# An antibody Fv against a DUF3127 domain-containing protein

The starting design was an antibody Fv that sat across a helical stretch and the neighbouring strands of its target, a DUF3127 domain-containing protein.

Target sequence: MEIKGTIKKISATVQISERFRKREFVVEYASNPDYPQPLQFEMVQDRCELLDPFQEGQQVEISFDLRGREWTNPQGQVKYFNTLQAWKLVAEKSSANPAAPKPAKTETGPIPQEQPGWLENETSDDLPF

Starting design: VH: QVQLQESGPGLVKPSETLSLTCTVSGFSISKHNYHWVRQAPGKGLEWLGVIYGSGSTVYNTPFTSRLTISVDTSKNQFSLKLSSVTAADTAVYYCARAEEGTIQHWGQGTLVTVSS VL: EIVLTQSPDFQSVTPKEKVTITCRASQSVSKLLHWYQQKPDQSPKLLIKHASDLLSGIPSRFSGSGSGTDFTLTINSLEAEDAATYYCQQQWDYPYTFGQGTKLEIK

Predicted starting complex, target first:
Amino acid sequence: MEIKGTIKKISATVQISERFRKREFVVEYASNPDYPQPLQFEMVQDRCELLDPFQEGQQVEISFDLRGREWTNPQGQVKYFNTLQAWKLVAEKSSANPAAPKPAKTETGPIPQEQPGWLENETSDDLPF
Amino acid sequence: QVQLQESGPGLVKPSETLSLTCTVSGFSISKHNYHWVRQAPGKGLEWLGVIYGSGSTVYNTPFTSRLTISVDTSKNQFSLKLSSVTAADTAVYYCARAEEGTIQHWGQGTLVTVSS
Amino acid sequence: EIVLTQSPDFQSVTPKEKVTITCRASQSVSKLLHWYQQKPDQSPKLLIKHASDLLSGIPSRFSGSGSGTDFTLTINSLEAEDAATYYCQQQWDYPYTFGQGTKLEIK
């Protein structure tokens, strides 16, 4: 899946476990310019460094997959988690008018992500999907 | 442009440690991810592990107890040590560098034979 | 671990023929599937990354397609220099794995 947008935030690489590392970034997507969507993506493993040549405010095309997983908590309740896992990032070249994001709001509200963090304390992949 | 060259002993005795060094030229070794891959004679390719620019490592599961990958930035080198070798560890060993997340630049390989 | 199965294991081919090599993954690897060429006594050479992205300097007779579990490397109008062993490789999840290889020979 591909989208175009403007980079709003690039986080540092985080080692989650011995076999899992990730780097989060936020892209503002605005198919309707009046209603920008701040979407959080992650690069994982060897792909974390793909963000190194990019900076906030840059217009990009992102190639990504939707990943979801099921987790049962100690109380037996089933929870579902979705992520936008990017694997390619390309600078937008012919920007007739890709939305130049505006820092219309500067607060980075907490994203209440129960991030058990790909949670599974990292056996191989985060389980079958 | 990127050049990688494996070096080390071509013959290692069983139960000893196989030790190889990869010298990187043309670029600083920091900021890149480096891999070791081996190929037993007449067989396919086997990924051994990676070292990140941060110094963190990931090893292929069969090797987690025997394999160490390390980096020496002052010499622009990274290394492989494989302990307790047997004849099954006889292979051509390749070092490689990732480019944009993909294993792209390979050394020419060095044959290591495990024999008494 | 993700198993990659190539087909065929071996193919003897005539120059100028179209050659198709398949790679099947035991689970989805999205587009994170790469193709390497290895000639005798040489290191592997990356031909195609992300299933279909041809590397700079690789002849346009090489192409790749697929996503998920089923991938294809195609050589249009085979040349003698294309005699080699070809490997697919996934970088979706650790451990990274290679297919068993497909050897092409010229007849």
């Amino acid at each position: 899946m591909e989208i175009k947008g403007t980079i709003k935030k690039i986080s540092a690489t985080v080692q989650i476990s011995e076999r899992f590392r990730k780097r989060e970034f936020v892209v503002e997507y605005a198919s309707n310019p009046d209603y920008p969507q701040p979407l959080q993506f992650e690069m994982v493993q060897d792909r974390c460094e793909l963000l190194d040549p990019f900076q906030e405010g840059q217009q990009v095309e992102i190639s990504f997959d939707l990943r979801g997983r099921e987790w049962t908590n100690p109380q037996g309740q089933v929870k579902y988690f979705n992520t936008l896992q990017a694997w390619k990032l390309v600078a937008e070249k012919s920007s007739a008018n890709p939305a130049a994001p505006k820092p219309a709001k500067t607060e980075t509200g907490p994203i209440p992500q129960e991030q058990p963090g790909w949670l599974e304390n990292e056996t191989s992949d985060d389980l079958p999907f | 442009q990127v050049q990688l060259q494996e070096s080390g002993p071509g013959l290692v005795k069983p139960s000893e440690t196989l030790s190889l060094t990869c010298t990187v030229s043309g670029f600083s070794i920091s900021k890149h991810n480096y891999h070791w891959v081996r190929q037993a004679p007449g067989k396919g390719l086997e990924w051994l592990g990676v070292i990140y620019g941060s110094g963190s490592t990931v090893y292929n599961t069969p090797f987690t107890s025997r394999l160490t990958i390390s980096v020496d930035t002052s010499k622009n080198q990274f290394s492989l040590k494989l302990s307790s070798v047997t004849a099954a560890d006889t292979a051509v060993y390749y070092c490689a560098r990732a480019e944009e997340g993909t294993i792209q630049h390979w050394g020419q390989g060095t044959l290591v034979t495990v024999s008494s | 671990e993700i198993v990659l199965t190539q087909s065929p294991d071996f193919q003897s081919v005539t120059p100028k023929e179209k050659v198709t090599i398949t790679c099947r993954a035991s689970q989805s690897v999205s587009k994170l599937l790469h193709w390497y060429q290895q000639k005798p006594d040489q290191s592997p050479k990356l031909l195609i990354k992300h299933a279909s992205d041809l590397l700079s300097g690789i002849p346009s007779r090489f192409s790749g397609s697929g996503s998920g579990t089923d991938f294809t490397l195609t050589i249009n109008s085979l040349e003698a220099e294309d005699a080699a062993t070809y490997y697919c490789q996934q970088q979706w999840d650790y451990p990274y794995t290679f297919g068993q290889g497909t050897k092409l020979e010229i007849k």

Numbering runs sequentially along each chain. Binder residues are marked heavy or light, and the rest belong to the target. Every structure and binding effect here was predicted by computation, not measured.

Target D46 lay at the centre, hydrogen-bonded to heavy H35, heavy Y52, light Y94 and light Y96. On one side, heavy CDR2 reached Q15, R19 and R21. On the other, light K31, light L32 and light H50 gathered around W87, with further light-chain contacts to D65, R67 and K88. Each candidate was made from, and compared with, the best design so far, which I call the template.

## Around R19, D46 and K88

The first candidate carried heavy Y59D, replacing a CDR2 tyrosine that had no lasting contact with the target. For predicted binding, the swap was beneficial, and this became the template. The aspartate formed a salt bridge with R19 and a hydrogen bond to it through its own backbone. Pairing with that loop arginine probably outweighed the loss of packing between light L32 and R47.

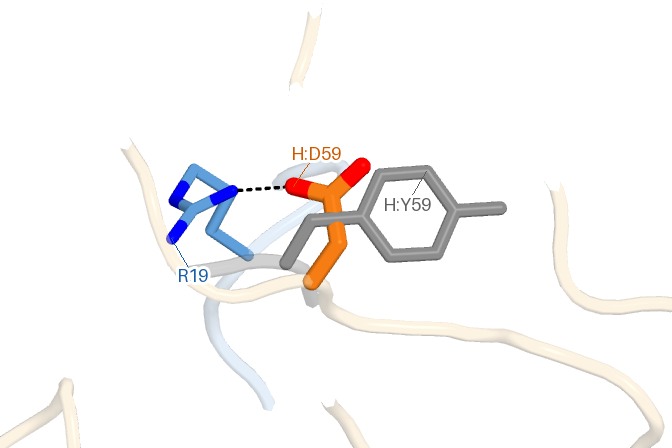
Heavy Y59D beside target R19, with the old binder overlaid on the new pose, the old side chain gray, the new one orange and target residues blue. In every panel, a dashed line is a polar contact in that particular model; only those that persist from model to model count as bonds in the text.

Next came heavy A98S, at a CDR3 alanine without a stable target contact, together with light D53E, at a CDR2 aspartate paired with K88. Once both were introduced, the modelled interaction strengthened, and both were carried forward. The serine only grazed D46, the glutamate kept the salt bridge, and heavy H35 lost its hydrogen bond to D46. The longer acid may have reached K88 more comfortably, but neither swap could be credited alone.

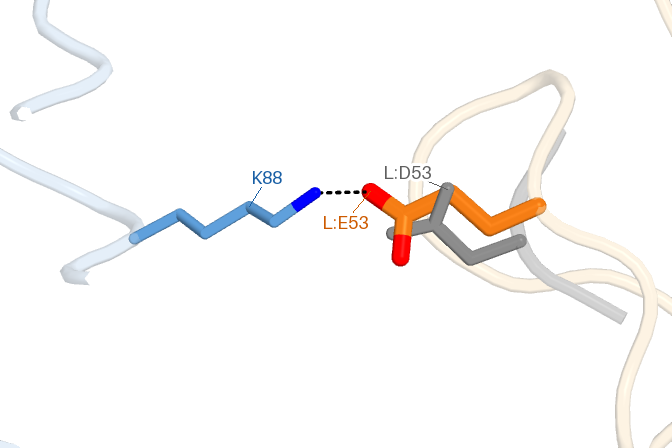
Light D53E beside target K88.

Heavy S98F then replaced the serine that grazed D46. It likely made the Fv a tighter binder than the template, according to the prediction, and was kept. The phenylalanine rested against D46, which gained hydrogen bonds from heavy N33, heavy H35 and light Y94, while losing one from light Q91 and its packing with light Y96. I suspect the ring filled spare room and settled the aspartate among its polar partners.

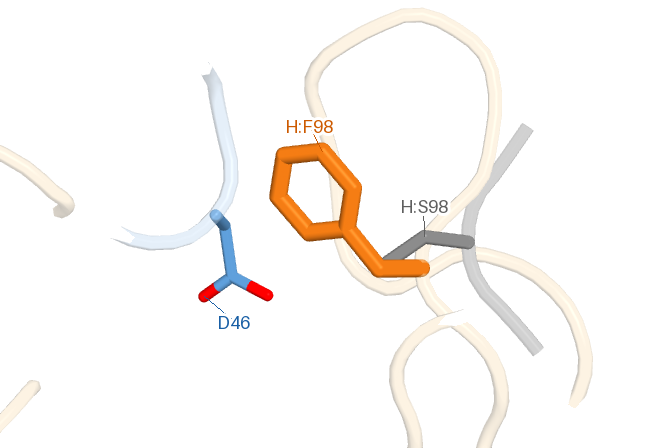
Heavy S98F beside target D46.

## Polar contacts at D65 and Q45

Light S30D changed the CDR1 serine that hydrogen-bonded to D65. In this variant, the binder's computed hold was far weaker, so the template stood. The complex could not be modelled reliably, leaving the new contacts unknown. Putting a carboxylate where a hydroxyl had met an aspartate plausibly traded a hydrogen bond for repulsion.

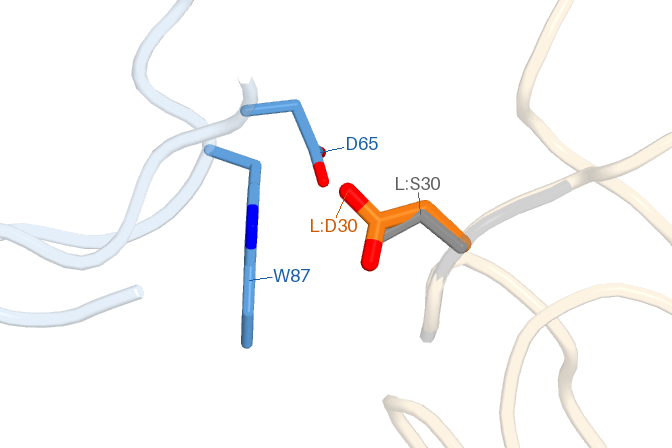
Light S30D near target D65 and W87, with the variant overlaid on the template's pose.

Another candidate combined heavy Y52F with heavy F98A. The tyrosine had lain against R21, Q45 and D46 and hydrogen-bonded to Q45, while the phenylalanine had touched D46. For predicted binding, the pair was very harmful and was dropped. Heavy F52 preserved the packing without the hydrogen bond, and heavy A98 fell out of contact. The links from heavy N33 to D46 and from light D93 to R67 also went. Losing the ring at heavy 98 probably contributed, given its earlier benefit, but the hydroxyl's share could not be separated.

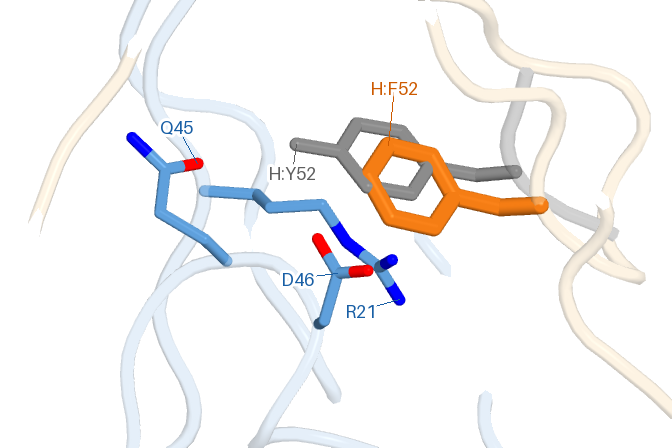
Heavy Y52F among target R21, Q45 and D46.

## The light chain around R67 and W87

Light W92E replaced a CDR3 tryptophan lying against D65 and R67. With the glutamate introduced, the predicted interaction persisted essentially unaltered, and the template stayed. Light E92 made a salt bridge with R67, while light D93 lost its own. The heavy D59 bridge to R19 and the light Y94 hydrogen bond to D46 disappeared too. The new charge pair seemed roughly to offset these losses.

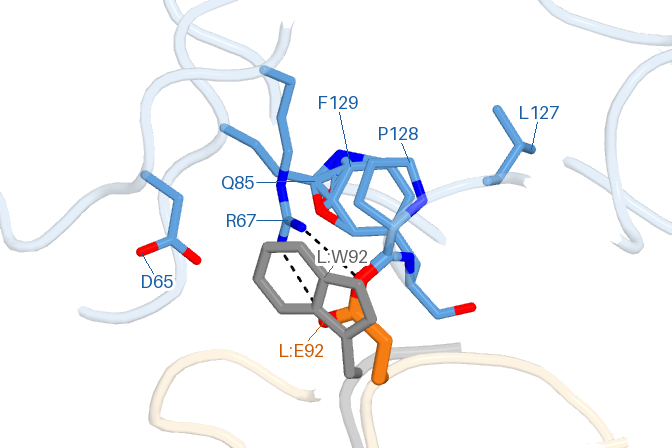
Light W92E with target D65, R67, Q85 and the terminal residues L127 to F129.

Light Y94H altered a tyrosine that leaned on Q45 and hydrogen-bonded to D46. The resulting binder was expected to be neither tighter nor looser, and the swap was not retained. Histidine kept the Q45 contact without the hydrogen bond, suggesting that D46 had enough other partners to spare this one.

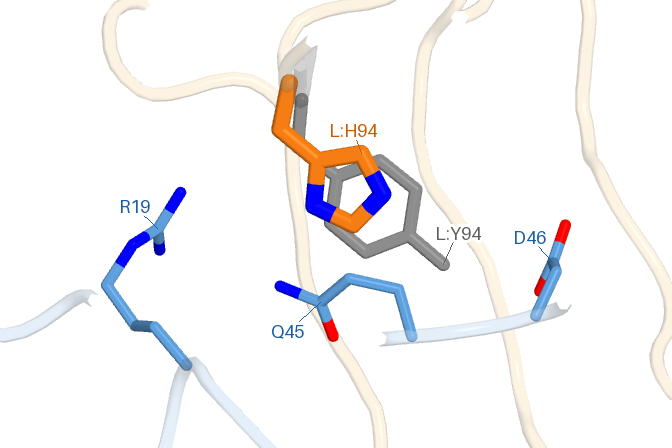
Light Y94H near target R19, Q45 and D46.

In CDR1, light K31I exchanged a lysine that lay along W87. The variant's modelled hold on the target was much weaker, so lysine stayed. Isoleucine still touched W87, and light W92 even gained a backbone hydrogen bond to R67, so the contacts did not explain the drop. Lysine's positive charge may have suited the indole ring or the nearby D65.

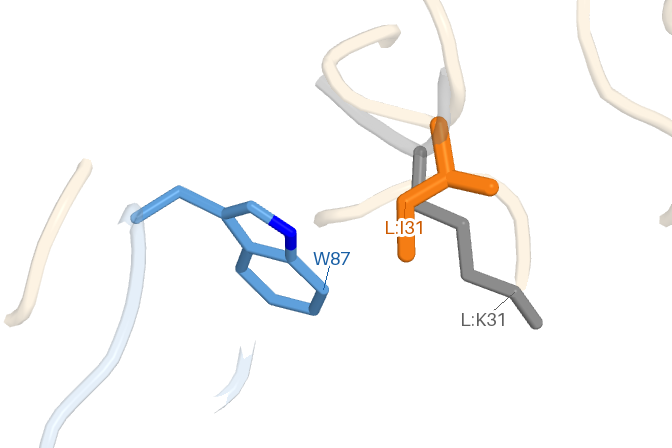
Light K31I beside target W87.

Next door, light L32I replaced a leucine that also rested on W87. For computed binding this was inconsequential, and the template kept leucine. Isoleucine maintained the contact. Light W92 gained a backbone hydrogen bond to R47 and packing with Q85, while D46 lost its contacts with heavy Y52 and light Y94. An aliphatic side chain of the same size apparently served equally well.

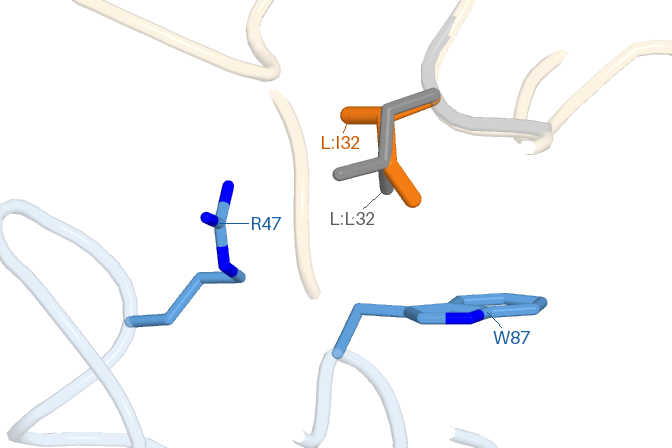
Light L32I near target R47 and W87, with the old binder overlaid on the new pose.

Light W92Q and light D93S came together, replacing the tryptophan over D65 and R67 and the aspartate paired with R67. Once they were introduced, the predicted interaction weakened sharply, and neither was kept. No trustworthy arrangement of the complex emerged. Light W92E had left acids available to R67, whereas this pair offered neither acid nor ring. That may explain the difference, though neither swap could be blamed alone.

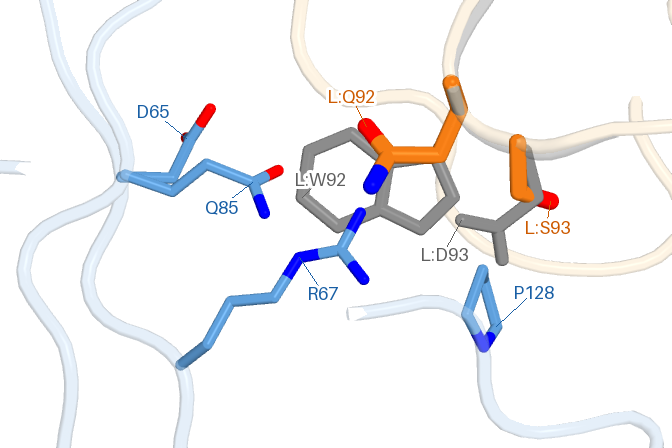
Light W92Q and light D93S near target D65, R67, Q85 and P128, with the variant overlaid on the template's pose.

## The surface between L50 and W87

Heavy G101E put a side chain on a CDR3 glycine that had only brushed L50. It likely left the modelled binder about as tight as the template, and was not adopted. The glutamate lay against L50, but a leucine offers a carboxylate no polar partner, so the added contact presumably earned little.

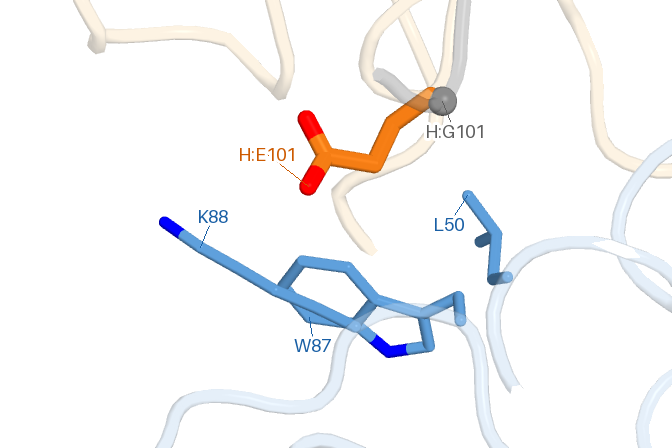
Heavy G101E near target L50, W87 and K88.

Light L32W returned to the leucine on W87. In this variant, the predicted hold was far weaker, and the template was unchanged. The tryptophan touched both R47 and W87 and hydrogen-bonded to D65, so its contacts alone gave no reason for the loss. Since isoleucine had been tolerated, I would guess that the larger ring strained the fit.

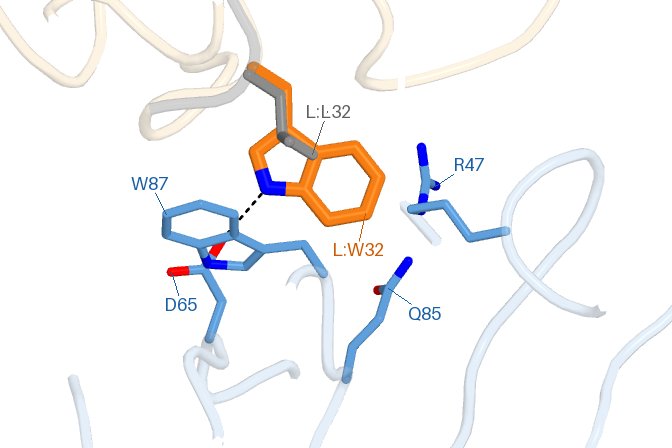
Light L32W among target R47, D65, Q85 and W87.

## Heavy CDR2 and R21

Heavy S54K changed a serine with no persistent target contact. The swap made little difference to predicted binding and was left behind. The lysine found no steady partner either, although the light D93 bridge to R67 was lost elsewhere. This position probably lay outside the working interface.

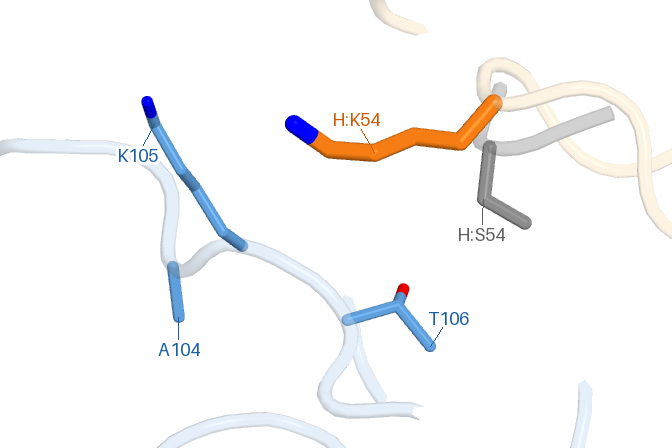
Heavy S54K with target A104, K105 and T106.

Heavy Y52D replaced the tyrosine that spanned R21, Q45 and D46. Once aspartate was introduced, the computed interaction weakened greatly, and the swap was discarded. Heavy D52 touched R21 and formed a salt bridge with it, but no longer reached Q45 or D46. Heavy H32 gained a hydrogen bond to E49, heavy N33 rearranged its contacts with D46 and E49, and heavy D59 lost its bridge to R19. One charge pair apparently could not replace the ring's broad contact, and another acid near D46 may have added repulsion.

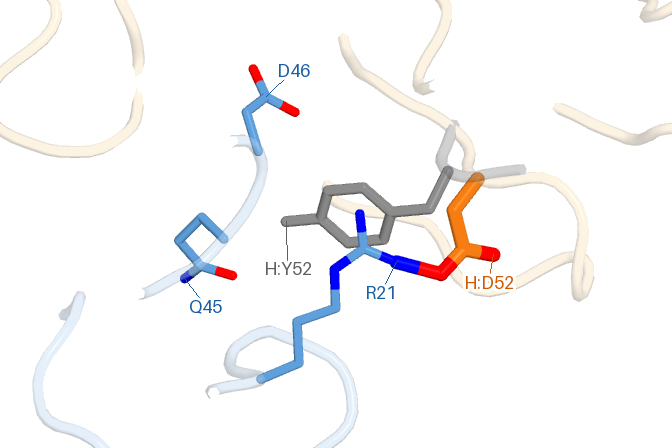
Heavy Y52D among target R21, Q45 and D46.

## The interface as a whole

The best design was the third candidate, which differed from the start by heavy Y59D, heavy A98F and light D53E. It was predicted to bind far better than the start, with moderate confidence in the modelled interface.

Final design: VH: QVQLQESGPGLVKPSETLSLTCTVSGFSISKHNYHWVRQAPGKGLEWLGVIYGSGSTVDNTPFTSRLTISVDTSKNQFSLKLSSVTAADTAVYYCARFEEGTIQHWGQGTLVTVSS VL: EIVLTQSPDFQSVTPKEKVTITCRASQSVSKLLHWYQQKPDQSPKLLIKHASELLSGIPSRFSGSGSGTDFTLTINSLEAEDAATYYCQQQWDYPYTFGQGTKLEIK

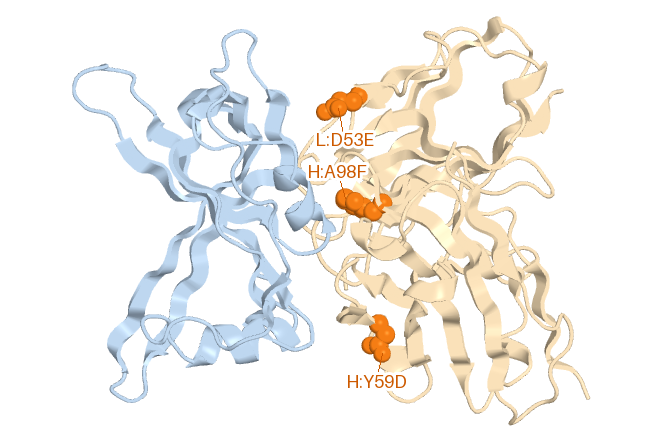
The whole final complex, with the target pale blue, the binder pale orange and the side chains that differ from the start as orange spheres.

The predictions favored enclosing D46 with hydrogen-bond donors, including heavy N33, heavy H35 and light Y96, and with aromatic rings at heavy Y52 and heavy F98. Around that centre they favored acids facing the target's bases: heavy D59 at R19, light D93 at R67 and light E53 at K88. The W87 patch was best served by lysine at light 31 and a medium aliphatic residue at light 32, with a small neutral donor at light 30 for D65.

Single swaps at light 92, light 94, heavy 54 and heavy 101 were tolerated without predicted gain. The models argued against an acid at light 30 or heavy 52, isoleucine at light 31 and a bulky ring at light 32. They also disfavored removing the heavy 52 hydroxyl and heavy 98 ring together, or stripping R67 of both its aromatic and acidic partners.